Client: The target is human lysosomal thioesterase PPT2: SYKPVIVVHGLFDSSYSFRHLLEYINETHPGTVVTVLDLFDGRESLRPLWEQVQGFREAVVPIMAKAPQGVHLICYSQGGLVCRALLSVMDDHNVDSFISLSSPQMGQYGDTDYLKWLFPTSMRSNLYRICYSPWGQEFSICNYWHDPHHDDLYLNASSFLALINGERDHPNATVWRKNFLRVGHLVLIGGPDDGVITPWQSSFFGFYDANETVLEMEEQLVYLRDSFGLKTLLARGAIVRCPMAGISHTAWHSNRTLYETCIEPWLS

The starting antibody Fv, with each chain numbered sequentially, is: VH: QVQLVQSGAEVKKPGSSVKVSCKASGGTFSSYAISWVRQAPGQGLEYLGYIIPIFGTANYNEKFKGRVTITADKSTSTAYMELSSLRSEDTAVYYCARVDWDEFGSYGMDVWGQGTMVTVSS VL: DVVMTQSPLSLPVTLGQPASISCRSSQSLVYSDGNTYLNWFQQRPGQSPRRLIYKVSDRDSGVPDRFSGSGSGTDFTLKISRVEAEDVGVYYCMQGTHWPYTFGQGTKLEIK

Consultant: Every structure and binding change here is predicted by a computational model, not measured.

Client: Is heavy S35→H with heavy W101→Y an upgrade over the starting sequence?

Consultant: No, it's a large predicted downgrade. Heavy Y101 still rests against target R129 and I130 but lacks the tryptophan's hydrogen bond to target S133. Heavy position 35 only grazes target W135 either way. These contacts don't explain so large a drop.

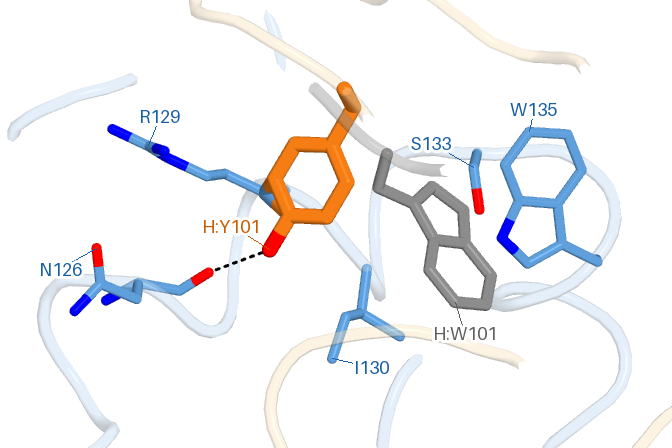
Heavy W101→Y, with the old side chain gray, the new one orange, and target residues including R129, I130 and S133 blue. Here and below, any dashes link polar atoms that lie close in one sampled model; only those that persist from model to model count as bonds in the text.

Client: How would you classify the effect on affinity of heavy W101→Y with heavy G105→S?

Consultant: Enhancing, as modelled, so this mutant becomes the parent sequence. Heavy Y101 again lacks the hydrogen bond, but now reaches target W135 as well as R129 and I130. Heavy position 105 makes no lasting contact. Since tyrosine is acceptable here, heavy S35→H is the likelier cause of the previous drop.

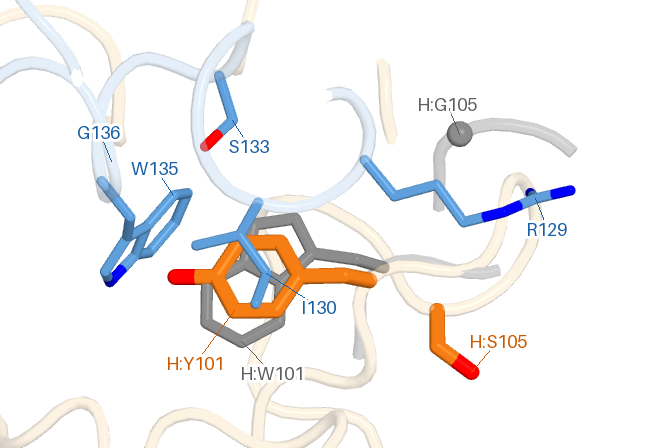
Heavy W101→Y and G105→S, with target R129, I130 and W135.

Client: Which binds more strongly, the parent sequence or a mutant with heavy S105→G, G108→A and M109→F?

Consultant: The parent sequence, by prediction. Heavy position 108 still just brushes target W135, and the other substituted positions stay off the target. Heavy I54, F55 and Y101 all lose target I130, despite new contacts elsewhere. The added bulk may shift how the loops sit.

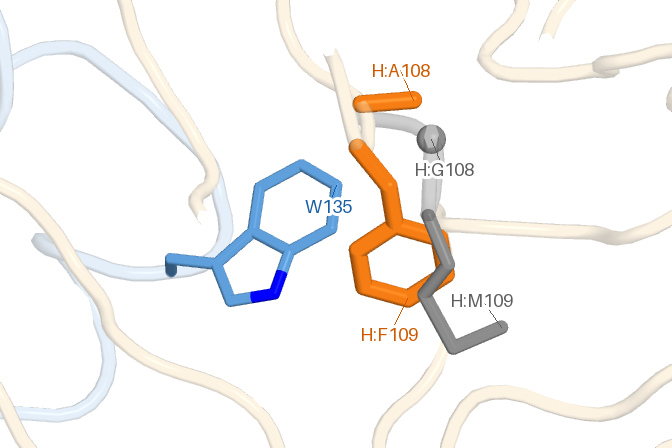
Heavy G108→A and M109→F, with target W135.

Client: Is heavy T57→R with light Y101→V an upgrade?

Consultant: No, it's a large computed downgrade. Heavy R57 keeps target L46 and F139 and forms a salt bridge with target E44, but sits near the like charge of target R47. Light V101 still meets target W135, with a smaller side chain, while heavy I54 and F55 lose target I130. Repulsion and poorer packing could both contribute.

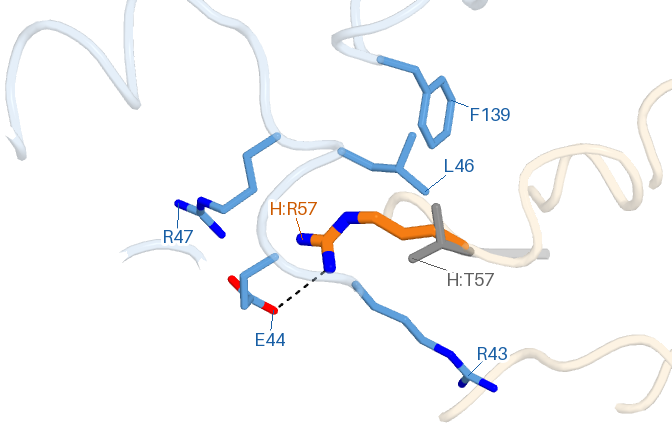
Heavy T57→R, with target E44, L46, R47 and F139.

Client: Is heavy A58→V with heavy S105→G enhancing, neutral or detrimental?

Consultant: Strongly detrimental in the prediction. In the parent sequence, heavy A58 grazes target F139 and heavy S105 has no steady partner. The mutant cannot be placed reliably on the target, so there are no new contacts to explain the result.

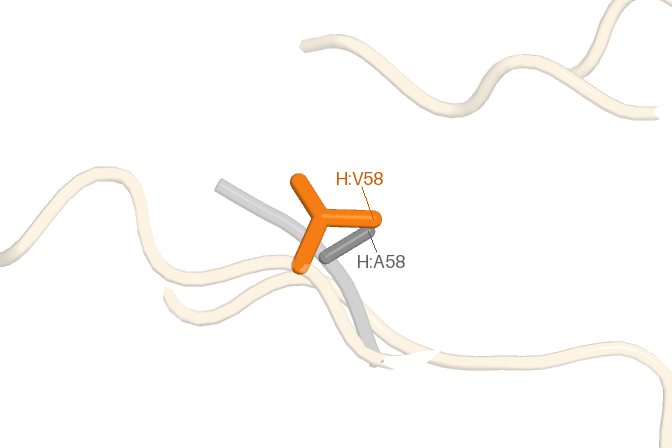
Heavy A58→V, with the old binder overlaid on the new pose and no target residue near enough to draw.

Client: How does heavy Y101→F with heavy S105→G rank against the parent sequence?

Consultant: The mutant is predicted to bind slightly more strongly and becomes the parent sequence. Heavy F101 keeps target R129, I130 and W135 and adds S133, though light Y31 loses target A157. Heavy position 105, still out of contact, is back to its starting glycine. A plain aromatic ring seems to suit this largely nonpolar patch without needing a hydrogen bond.

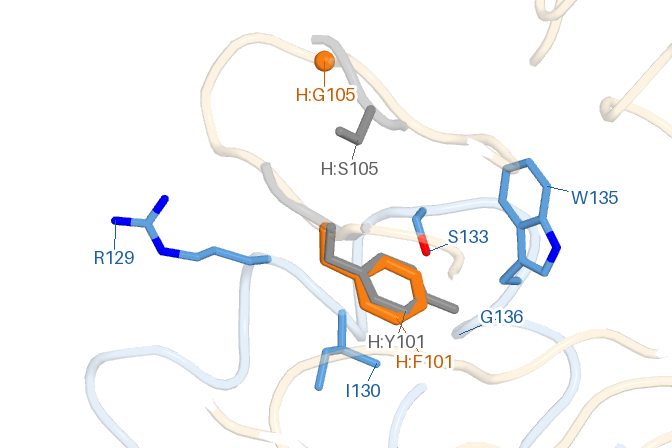
Heavy Y101→F and S105→G, with target R129, I130, S133 and W135.

Client: Is heavy F104→Y with light Y31→W, S32→R and H98→R an upgrade?

Consultant: Yes, it's a predicted upgrade, and all four carry forward. Where light Y31 lay against target P134 alone, the broader tryptophan also covers Y132, S133, Q137 and A157. Light R32 hydrogen-bonds to the target backbone at A157, where serine used N156, and lies along target S159, though near the positive target R168. Light D33 loses its backbone bond to target N156. Heavy 104 and light 98 make no stable contact, so the gain probably comes from light 31 and 32, though neither is isolated.

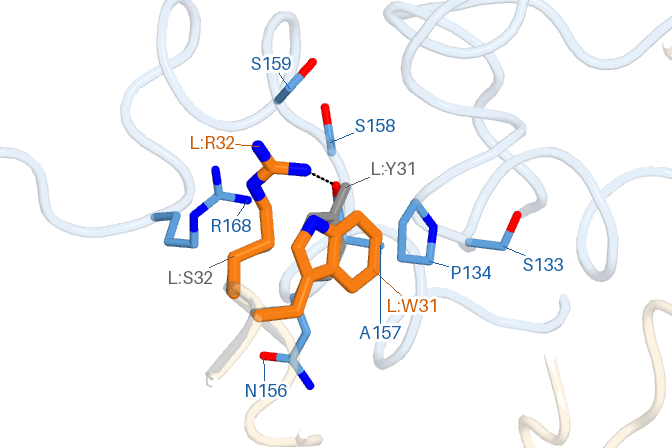
Light Y31→W and S32→R, with target S133, P134, N156, A157, S159 and R168.

Client: How would you classify heavy F101→L with light R98→H?

Consultant: Detrimental to modelled affinity. Heavy L101 holds target I130 and W135 but gives up R129 and S133, and light Y101 loses its hydrogen bonds to the target backbone. A new salt bridge from heavy D102 to target R129 apparently doesn't compensate. Light 98 stays out of contact, which points to the missing aromatic ring.

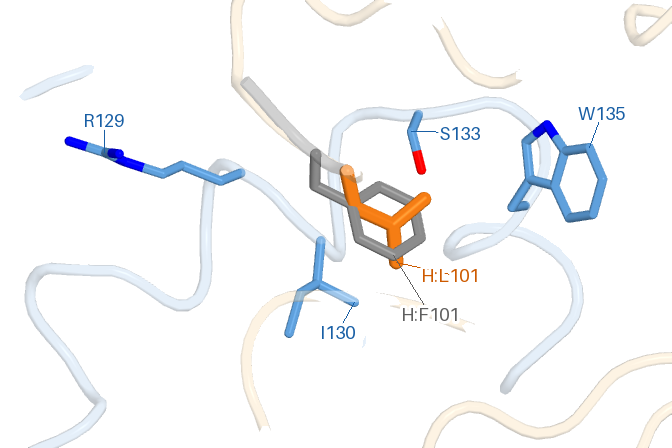
Heavy F101→L, with target R129, I130, S133 and W135.

Client: Which binds more strongly, the parent sequence or heavy V99→T with light R98→H?

Consultant: Probably the parent sequence, though the prediction is uncertain. Heavy V99 sits against target W135, and threonine loses that contact, while light 98 still has none. A hydroxyl in place of a methyl may be a poorer neighbor for the indole ring.

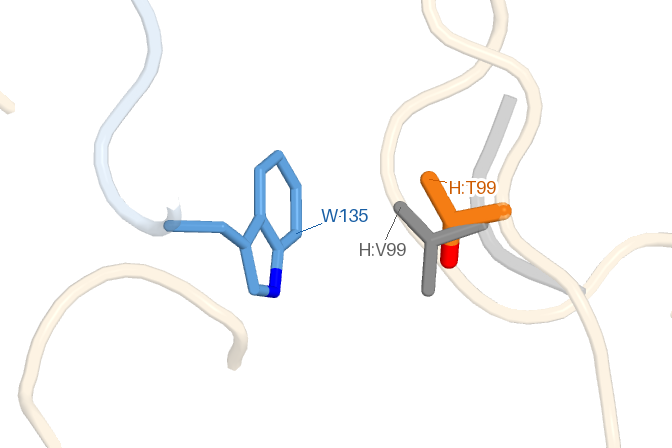
Heavy V99→T, with target W135.

Client: Is heavy S31→F with light R98→H an upgrade?

Consultant: No, it's a sideways move in the model, and the parent sequence stays. Heavy S31 only skims target I130, whereas phenylalanine lies against target M123, N126 and I130. Light 98 remains off the target. Either the extra packing adds little, or the substitutions offset each other.

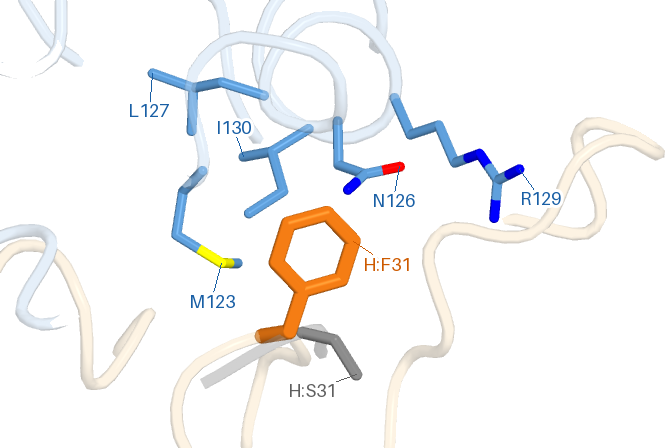
Heavy S31→F, with target M123, N126 and I130.

Client: How would you classify heavy T57→A and A58→V with light R98→H and Y101→R?

Consultant: Slightly enhancing, by prediction, and this becomes the parent sequence. Light R101 gives up tyrosine's hydrogen bonds to the backbone of target P134 and W135, but stays against W135 and forms a salt bridge with target E138. Heavy Y50 and N59 gain hydrogen bonds to that same glutamate.

Heavy A57 keeps target F139 but loses L46, while heavy V58 and light H98 make only glancing contact. Heavy F55 trades target I130 and F139 for C131. The polar network around target E138 is a plausible source of the gain, but no single substitution can take the credit. Heavy V58 is evidently tolerable in this setting.

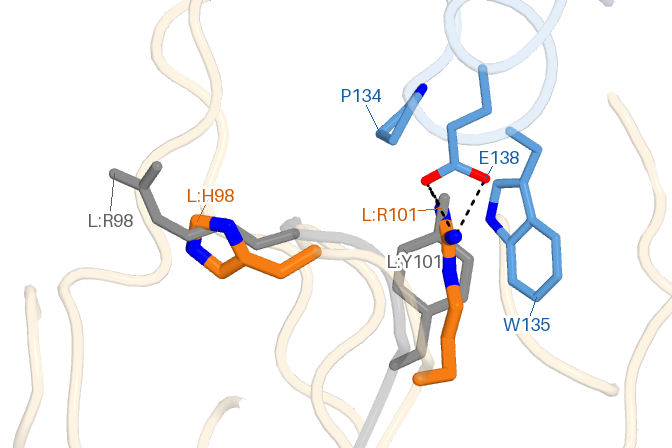
Light Y101→R and R98→H, with target P134, W135 and E138.

Client: How does a mutant with heavy G56→E, heavy V58→A and light G34→S rank against the parent sequence?

Consultant: They look equivalent in predicted binding, so the parent sequence stays. Heavy 56 bonds to target R43 through its backbone, which glutamate does just as glycine did. Heavy A58 remains at the fringe of target F139, and light 34 has no steady partner either way.

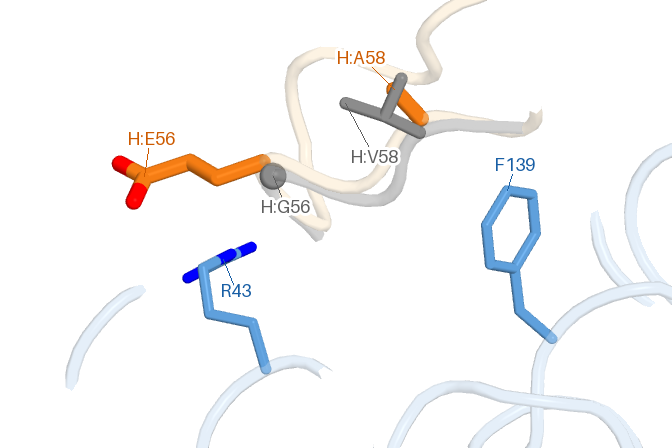
Heavy G56→E and V58→A, with target R43 and F139.

Client: Is heavy S31→N with heavy V58→A an upgrade?

Consultant: No, it's a computed sideways move and isn't kept. Heavy N31 merely brushes target M123 and I130, and heavy 58 stays peripheral. Heavy F55 regains target I130 and F139 but loses C131, and heavy N59 loses target F139, so the changes may cancel.

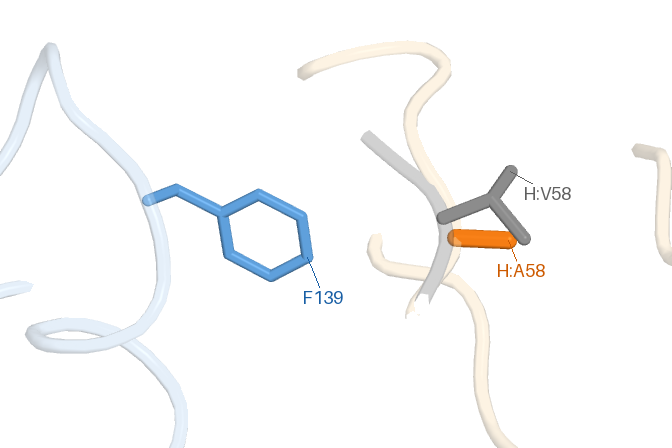
Heavy V58→A, with target F139.

Client: Is heavy V58→A with light K55→E enhancing, neutral or detrimental?

Consultant: Slightly detrimental, as modelled. Heavy F55 and N59 shift as in the previous mutant, and light 55 has no steady contact before or after. The charge reversal could act at a distance, but the contacts don't explain the dip.

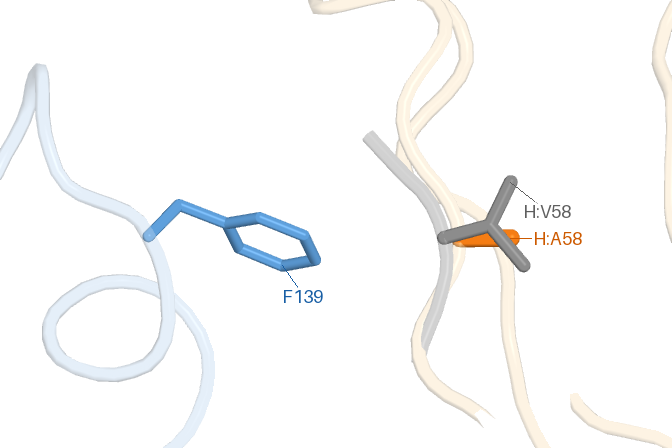
Heavy V58→A beside target F139.

Client: Which binds more strongly, the parent sequence or heavy V58→A with heavy N59→T?

Consultant: The parent sequence, by a slight predicted margin. Heavy N59 hydrogen-bonds to target R47 and E138 and rests on F139, whereas threonine only grazes F139. Heavy V58→A also appears in neutral mutants, so losing the amide is the likelier cause.

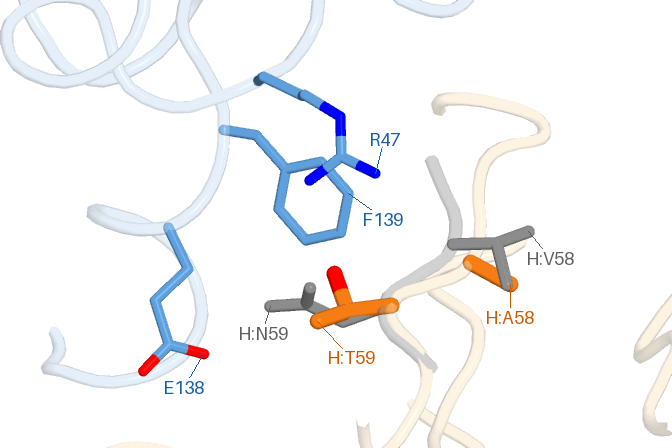
Heavy N59→T and V58→A, with target R47, E138 and F139.

Client: Is heavy V58→A with heavy D102→G an upgrade?

Consultant: No, it's a predicted sideways move. Heavy 102 hardly reaches target R129 as either residue, so its side chain seems dispensable. Heavy F55 shifts as before, and heavy N59 loses its hold on target E138 and F139 with no clear net cost.

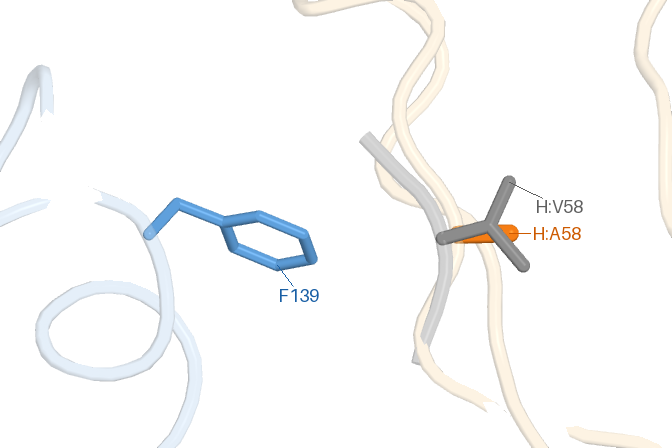
Heavy V58→A next to target F139.

Client: Which design comes out best overall?

Consultant: The one carrying heavy T57→A, A58→V, W101→F and F104→Y, with light Y31→W, S32→R and Y101→R. It is predicted to bind far better than the start, with a confidently modelled interface.

Its sequence is: VH: QVQLVQSGAEVKKPGSSVKVSCKASGGTFSSYAISWVRQAPGQGLEYLGYIIPIFGAVNYNEKFKGRVTITADKSTSTAYMELSSLRSEDTAVYYCARVDFDEYGSYGMDVWGQGTMVTVSS VL: DVVMTQSPLSLPVTLGQPASISCRSSQSLVWRDGNTYLNWFQQRPGQSPRRLIYKVSDRDSGVPDRFSGSGSGTDFTLKISRVEAEDVGVYYCMQGTHWPRTFGQGTKLEIK

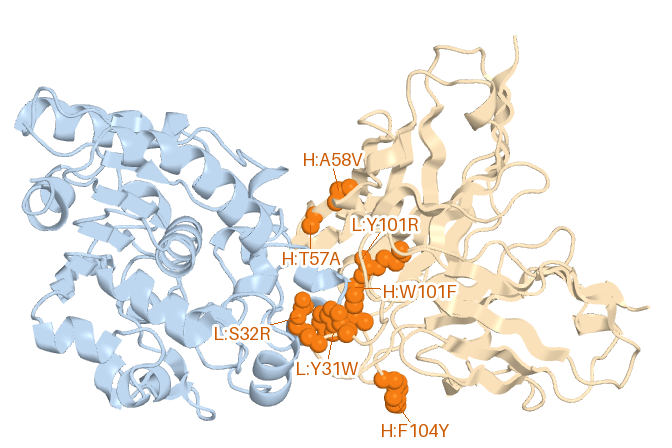
The final complex, with the target pale blue, the binder pale orange and side chains that differ from the start as orange spheres.

Client: What does this target want from a binder?

Consultant: The predictions favor aromatic and nonpolar cover of the target from L127 to C142. Target W135 is central, surrounded by heavy Y47, Y50, V99, F101 and Y107 and by light R101. Phenylalanine fares best of the residues tried at heavy 101, and valine is probably preferable to threonine at heavy 99. Heavy I52 and F55 cover the neighboring hydrophobic surface, while light W31, paired with light R32, spans target Y132 to Q137 and the region around A157.

At the polar edge, they favor partners for target E138: a positive side chain at light 101 and hydrogen-bonding ones at heavy 50 and 59. They lean against leucine at heavy 101, threonine at heavy 59, arginine at heavy 57, valine at light 101, glutamate at light 55, and extra bulk at heavy 35, 108 and 109, though each comes with other substitutions. Added contact alone, as at heavy 31, does not ensure better predicted binding.